# Redesigning a minibinder against BcsS

The target is the cellulose biosynthesis protein BcsS from Rhodocyclales.

Target sequence: MKKILNVTILSAAIAAFAAGNANADANAVYAGISAAEDSTFGYIGGIRAWNGDISKSGFLLRGKVLYGEYDYKTTAVPGGDVDGDAYHIELGIGYQWVNPSNRISLYGGVDHQNHDLSPNDTRNSTRGSTTGAAVQGEIETLGQPWYGGLIGKYSTANDTYWVRGRAGYKFGSVTVGPEAIGAGNNEYSETRYGLFLGFAATKSTAVSLSAGHRRADGDNDRKNQSGGYLGVDVSTTF

Starting minibinder sequence: KTEEEKEEEKENRLFIIPIIRPFLAFAKDYFDKDDGDDGEENFRAFVSVFRNALTAALALSGLDDDDNAEFIEAIFSDF

Co-folded model of the target and the binder:
């Protein structure tokens, strides 16, 4: 509930980022929000192709900022409830291979995270700021009537990982199918199972809508959580 | 763009509007499950992020501002 209160700040950042336009398709930007029973995260990111054409093989520069609020139950604090907020700042360099039937990308870089807890759960090892090394990989199908995609990230900052698989069928400009997500860090892990619906709003702009069920398992004193989730992602090239 | 390409984009936009609007309604019900004032406020924030992200993406793609504004209003009207 209280987990979305700072979304207006993210919206302003998206609008500010969008002010530069008119170049050929060297860049991709994306923004999204993921809401779940006990957590909400928003993000904005960008990718720039060194060769000036993001549709072709080549070196890429990547950045992402993520902010969110979450809560969990634990026996480690008086009252049993902890509210947290977190941000991640990611920066990386990578390469993509674009072939007629698929696209593969790999990135390496840095990831800075901050978690602020109230009350201060001193047993939670993610608390505070840390910077780590990060890798990210992606593979997705191109040019078929069906879609397959897999993306994975790992950061040594709090041993954070995020992996998503999608499969879908295309009809016209719309793709629909299942998705599964596994994510976590030193203090928790989660899985999500649901559906996504992706579509091209234009030749260069894509929207992804998702919904399903989320289960988060706490470590040690932290209680398990479950409920529904929703997601929206908007991306464009320019 | 040719007139044929402009017509195709308009037709595609009309096709996807009735896909997005039910999702917005579903999202409203999702946030309404929470008691108290936070549910409506959280839904409005969720919609605001989506609306602003889509608006910015369309502006970056170099498309006609009046058509984009019409498309955004068609999606988000009444939410």
């Amino acid at each position: 509930m209280k987990k979305i209160l700072n979304v207006t700040i993210l919206s302003a950042a998206i609008a500010a980022f969008a002010a530069g336009n008119a170049n050929a398709d060297a860049n991709a930007v994306y923004a999204g929000i993921s809401a779940a029973e006990d957590s909400t995260f928003g993000y904005i990111g960008g990718i720039r192709a060194w060769n000036g054409d993001i549709s072709k093989s080549g070196f890429l520069l990547r950045g992402k900022v993520l902010y969110g609020e979450y809560d969990y139950k634990t026996t480690a604090v008086p009252g049993g409830d902890v509210d947290g907020d977190a941000y991640h700042i990611e920066l990386g360099i990578g390469y993509q291979w674009v072939n007629p039937s698929n696209r593969i990308s790999l990135y390496g870089g840095v990831d800075h995270q901050n978690h602020d807890l109230s009350p201060n759960d001193t047993r939670n090892s993610t608390r505070g700021s840390t910077t780590g090394a990060a890798v990210q990989g992606e593979i997705e199908t191109l040019g078929q009537p069906w879609y397959g995609g897999l993306i994975g990230k790992y950061s040594t900052a709090n041993d954070t990982y995020w992996v998503r698989g999608r499969a879908g069928y295309k009809f016209g400009s719309v793709t629909v199918g299942p998705e599964a997500i596994g994510a976590g860090n030193n203090e928790y892990s989660e899985t999500r199972y649901g559906l996504f619906l992706g579509f091209a709003a234009t030749k260069s702009t894509a929207v992804s809508l998702s919904a399903g069920h989320r289960r988060a398992d706490g470590d040690n004193d932290r209680k398990n959580q479950s409920g529904g989730y929703l997601g929206v992602d908007v991306s464009t090239t320019f | 763009k040719t007139e044929e390409e402009k017509e195709e984009e308009k037709e595609n936009r009309l096709f996807i509007i009735p896909i997005i609007r039910p999702f917005l309604a579903f999202a409203k019900d999702y946030f309404d499950k929470d008691d108290g004032d936070d549910g409506e406020e959280n839904f409005r924030a969720f919609v605001s992020v989506f609306r602003n992200a889509l608006t910015a993406a369309l502006a970056l793609s170099g498309l006609d501002d009046d058509d984009n504004a019409e498309f955004i209003e068609a999606i988000f009207s009444d939410f």

All structures and binding outcomes here come from computation rather than measurement.

## 1. Ala53→Met/Leu63→Asp

Ala53, in the binder's second helix, touches target Ile14 and Val234, while loop residue Leu63 rests against target Thr202. The double mutant is predicted to bind more tightly and becomes the working design.

Met53 keeps target Val234 and trades Ile14 for Ala31, Gly32 and Ile33, whereas Asp63 only grazes target Thr202. Methionine may fill space that alanine leaves empty, but the effects of the changes cannot be separated.

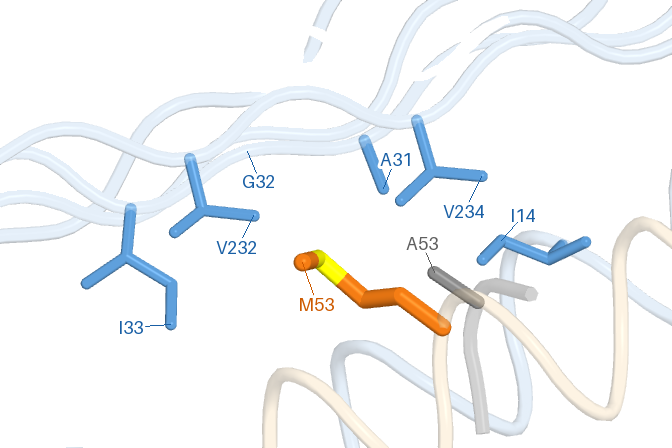
Ala53→Met near target Ile14, Ala31 and Val234, with the old side chain gray, the new one orange and target residues blue. These views use one predicted model apiece and draw its polar contacts as dashes; the text follows the consensus of the predictions, so the two can differ.

## 2. Asn42→Phe

Asn42, in the second helix, brushes the target's N-terminus from Met1 to Ile4. The calculation strongly disfavors phenylalanine, so asparagine stays.

The ring does contact target Ile4, but a bulky, nonpolar group may suit this chain end poorly.

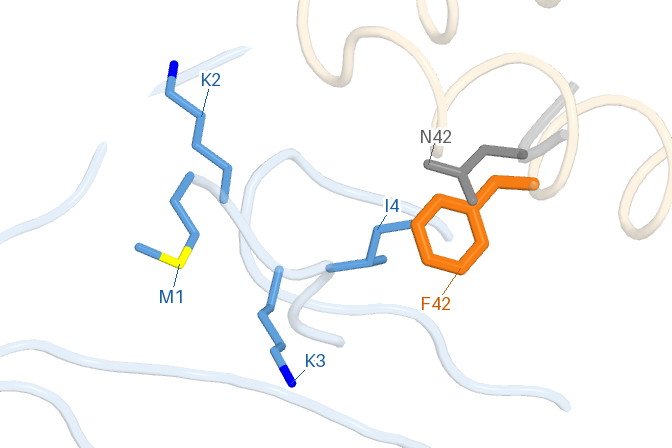
Asn42→Phe beside target Met1, Lys2, Lys3 and Ile4.

## 3. Phe23→Tyr

Phe23, in the first helix, lies against target Leu209 and Val232. With tyrosine the modelled interface improves, and the change is carried forward.

Tyr23 preserves those contacts, touches target Ser210 and hydrogen-bonds to the backbone of Ser210 and Gly231. The added hydroxyl probably anchors a ring that already fits.

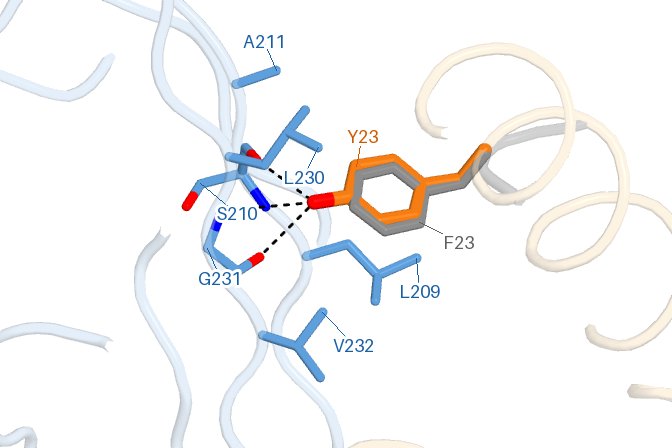
Phe23→Tyr with target Leu209, Ser210, Gly231 and Val232.

## 4. Ile16→Met

Ile16, in the first helix, meets target Phe199 and Ala201. Predicted binding is essentially unchanged, and the working design keeps isoleucine.

Methionine has the same partners, suggesting that either hydrophobic side chain covers this patch adequately.

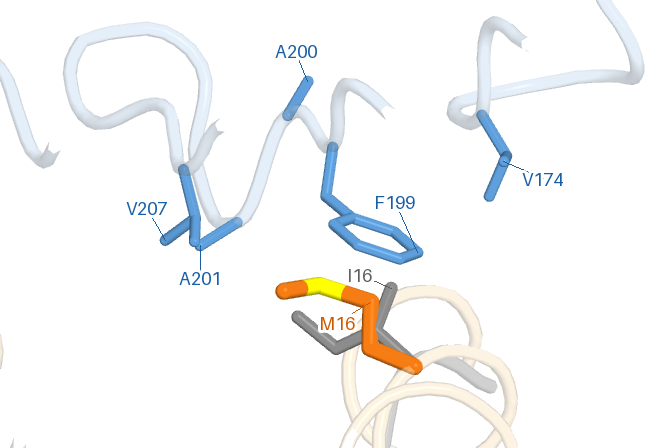
Ile16→Met near target Phe199 and Ala201.

## 5. Val49→Arg

Val49, in the second helix, contacts target Ile33. The mutant performs about as well as the working design in silico and is not adopted.

Arg49 still touches target Ile33 and forms no salt bridge. Its hydrocarbon stem may simply stand in for valine.

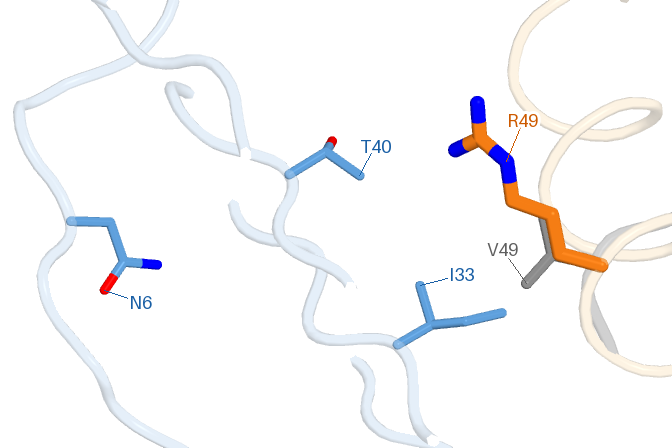
Val49→Arg with target Asn6, Ile33 and Thr40.

## 6. Tyr23→Leu

Binder Tyr23 sits against target Leu209, Ser210 and Val232 and hydrogen-bonds to the nearby backbone. The leucine mutant is predicted to bind far more weakly, so tyrosine remains.

No reliable bound arrangement emerges, leaving the new contacts unknown. Leucine lacks both the ring and the hydroxyl, which plausibly removes an important anchor.

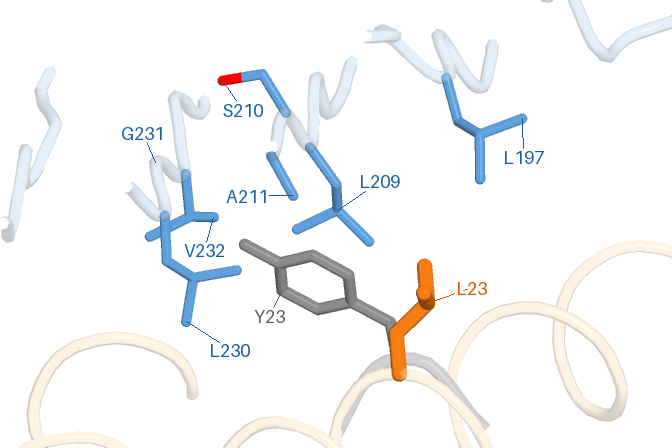
Tyr23→Leu near target Leu209, Ser210, Gly231 and Val232.

## 7. Ile19→Leu

Ile19, in the first helix, touches target Val174. The calculation shows no clear preference between the isomers, and isoleucine is retained.

Leu19 reaches target Leu197 as well as Val174, and binder Ile20 picks up target Leu209. This hydrophobic patch apparently tolerates either shape.

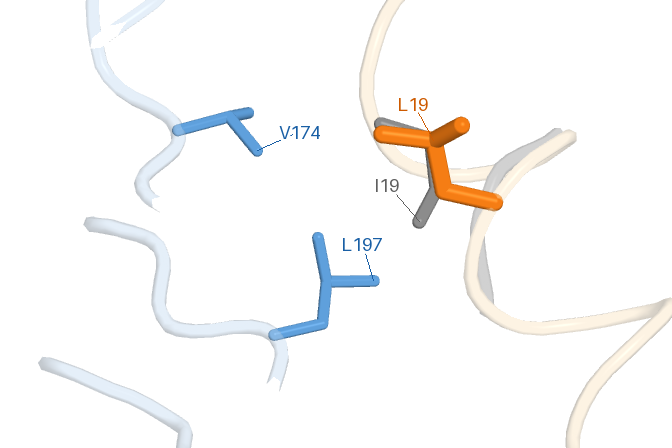
Ile19→Leu beside target Val174 and Leu197.

## 8. Phe26→Asp/Met53→Phe

Phe26, in the first helix, covers target Leu230, while binder Met53 contacts target Ala31, Gly32, Val232 and Val234. The modelled interface deteriorates sharply, and both changes are dropped.

Asp26 makes no lasting contact, and Phe53 exchanges target Val232 for Ile44. Uncovering a hydrophobic target residue could be costly, as could forcing a rigid ring into methionine's place. This mutant cannot distinguish the two.

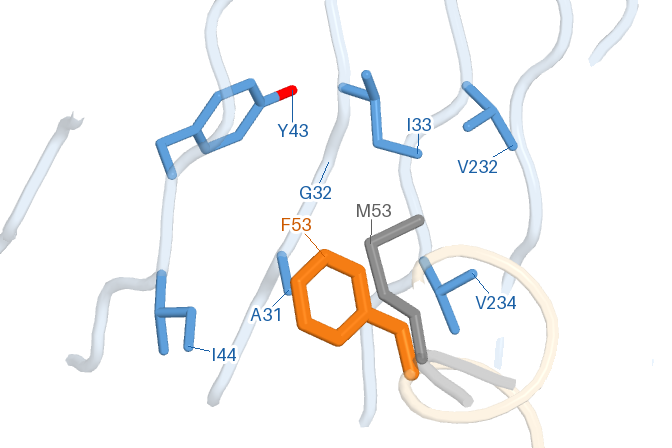
Met53→Phe among target Ala31, Gly32, Ile44 and Val234.

## 9. Phe46→Met

Phe46, in the second helix, spans target Ile33, Leu230 and Val232. Methionine underperforms in silico by a wide margin and is discarded.

Of those target residues, Met46 holds only Ile33, and binder Ile20, Tyr23 and Phe31 also lose contacts. The broad ring probably bridges the target's strands and helps seat the binder's first helix.

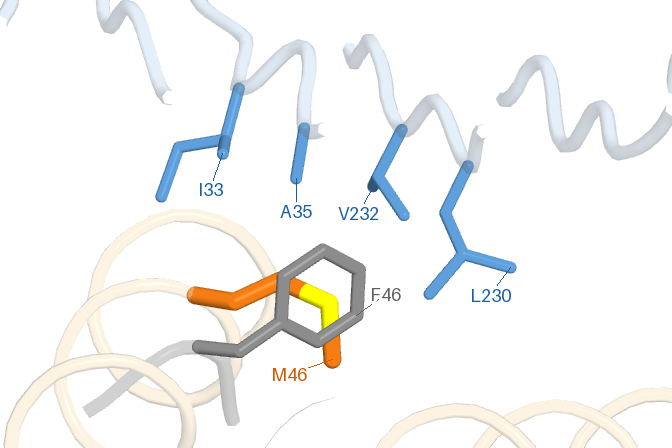
Phe46→Met with target Ile33, Leu230 and Val232.

## 10. Phe50→Tyr

One helical turn along, Phe50 nestles among target Val207, Leu209, Val232 and Val234. Weaker binding is predicted for the mutant, so phenylalanine stays.

Tyr50 loses target Val207 and Val234 and gains no hydrogen bond to the target. Unlike at binder position 23, the hydroxyl seems to enter nonpolar surroundings with no partner to repay the cost of shedding water.

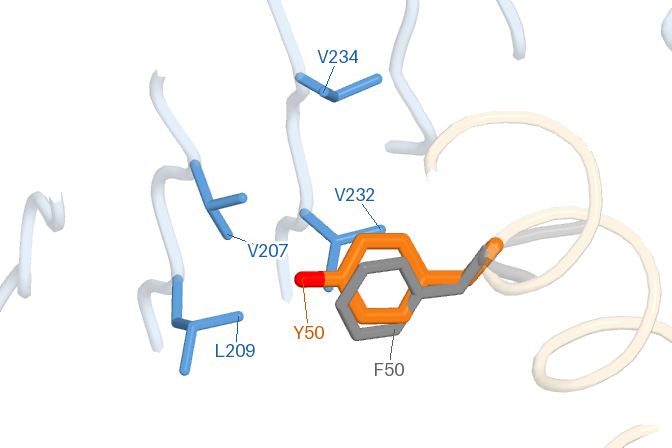
Phe50→Tyr among target Val207, Leu209, Val232 and Val234.

## 11. Tyr30→Phe

Tyr30, in the first helix, touches target Gly228 and Leu230 and hydrogen-bonds to the backbone of Glu37 and Gly228. The change is roughly neutral in the calculation and is not kept.

Phe30 gives up the hydrogen bonds but adds contacts with target Ala35, Ala36 and Tyr229, which may compensate.

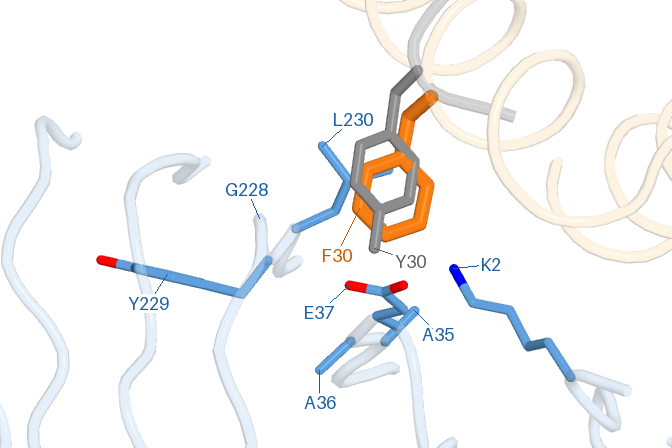
Tyr30→Phe near target Ala35, Glu37, Gly228 and Leu230.

## 12. Asp35→Trp

Asp35, at the end of the binder's first helix, has no consistent contact with the target. The tryptophan mutant outperforms the working design in silico and replaces it.

Trp35 lies across target Ile4, Ala35, Ala36 and Glu37. Binder Asn42 gains a hydrogen bond to the target backbone at Ile4, although binder Tyr30 loses its bond to target Glu37. The large ring likely extends the interface, and removing a negative charge near that glutamate may also help.

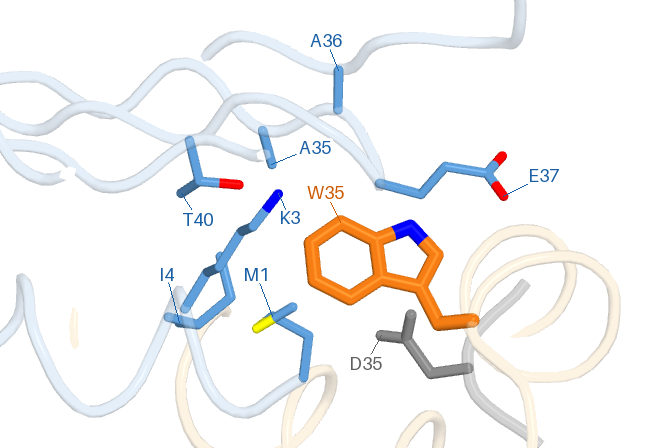
Asp35→Trp beside target Ile4, Ala35, Ala36 and Glu37.

## 13. Arg13→Glu/Asn42→Phe

Arg13, in the first helix, skims target Ala201 and Thr202. Binder Asn42 now touches target Ile4 and hydrogen-bonds to the backbone of Met1 and Ile4. The pair of changes is disfavored by the calculation and set aside.

Glu13 has no stable partner, and Phe42 touches target Lys3 and Ile4 without hydrogen bonding. Binder Asn12 also loses its bonds to target Ser173 and Ala200. The result agrees with mutant 2, though Glu13 may share responsibility.

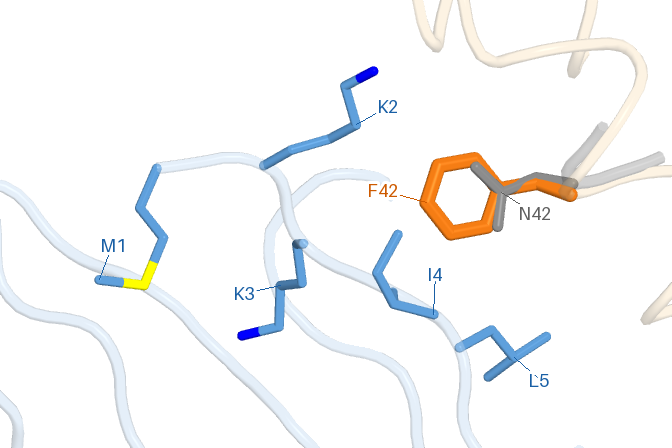
Asn42→Phe with target Met1, Lys3 and Ile4.

## 14. Trp35→Asp/Met53→Leu

Binder Trp35 covers target Ile4 and Ala35 through Glu37, while binder Met53 meets target Ser11, Ala31, Gly32, Val232 and Val234. This mutant is predicted to bind more weakly, and the working design stands.

Asp35 again fails to engage, and Leu53 swaps target Ser11 and Val232 for Ile14. Given mutant 12, losing tryptophan could explain the decline, leaving leucine's own effect uncertain.

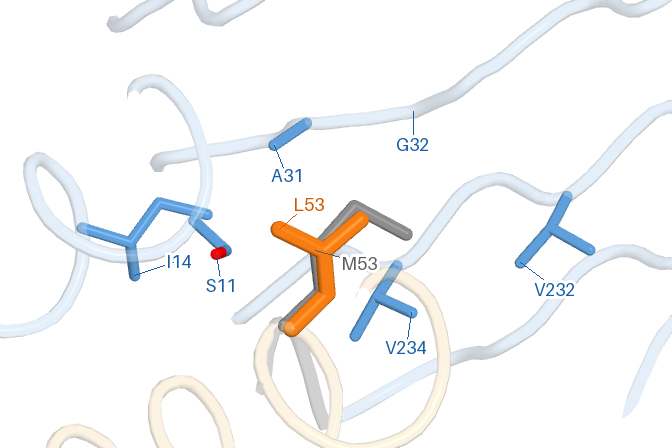
Met53→Leu near target Ser11, Ile14, Ala31 and Val234.

## 15. Ala57→His

Ala57, in the second helix, touches target Thr236. Computed binding stays about level, so alanine is kept.

His57 adds target Ile14, Val29, Tyr30, Val234 and Ser235, with hydrogen bonds to Val234 and Thr236. Meanwhile, binder Phe31 and Trp35 lose target Ile4. Those losses, or the cost of burying a polar ring, may cancel the gains.

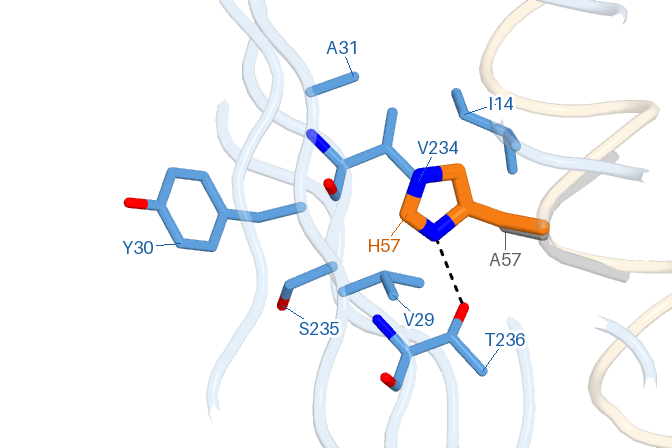
Ala57→His among target Ile14, Val29, Val234 and Thr236.

## The final design and what BcsS wants

The best design is mutant 12, carrying Phe23→Tyr/Asp35→Trp/Ala53→Met/Leu63→Asp. It is predicted to bind far more tightly than the starting design, and its interface is modelled with confidence.

Final sequence: KTEEEKEEEKENRLFIIPIIRPYLAFAKDYFDKDWGDDGEENFRAFVSVFRNMLTAALALSGDDDDDNAEFIEAIFSDF

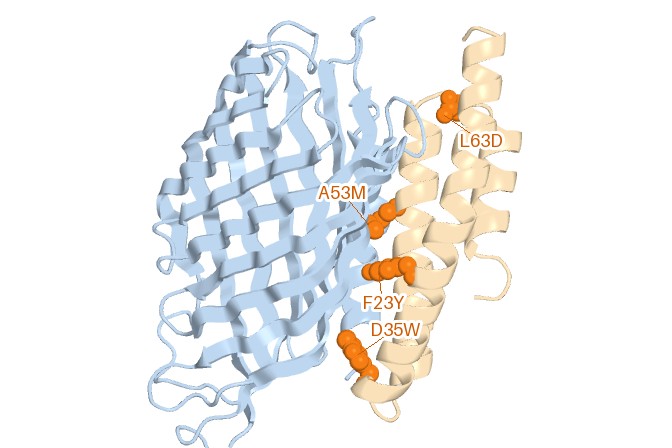
The final complex, with the target pale blue, the binder pale orange and side chains that differ from the start as orange spheres.

The predictions favor a binder that lays aromatic side chains across the target's hydrophobic strands. Binder positions 46 and 50 do best with phenylalanine, position 23 with tyrosine, whose hydroxyl reaches the target backbone, and position 35 with tryptophan, which extends the covered surface. Phe26 and a flexible Met53 also look worth keeping, although the evidence for them, as for Asp63, comes only from paired changes. Beside the target's N-terminus, small, polar Asn42 is preferred to phenylalanine.

Binder positions 16, 19, 30, 49 and 57 tolerate the alternatives tried without predicted benefit, even where contacts are added. The calculations argue against removing the rings at 23 or 46, placing an unpartnered hydroxyl at 50, or putting a bulky hydrophobic group at 42.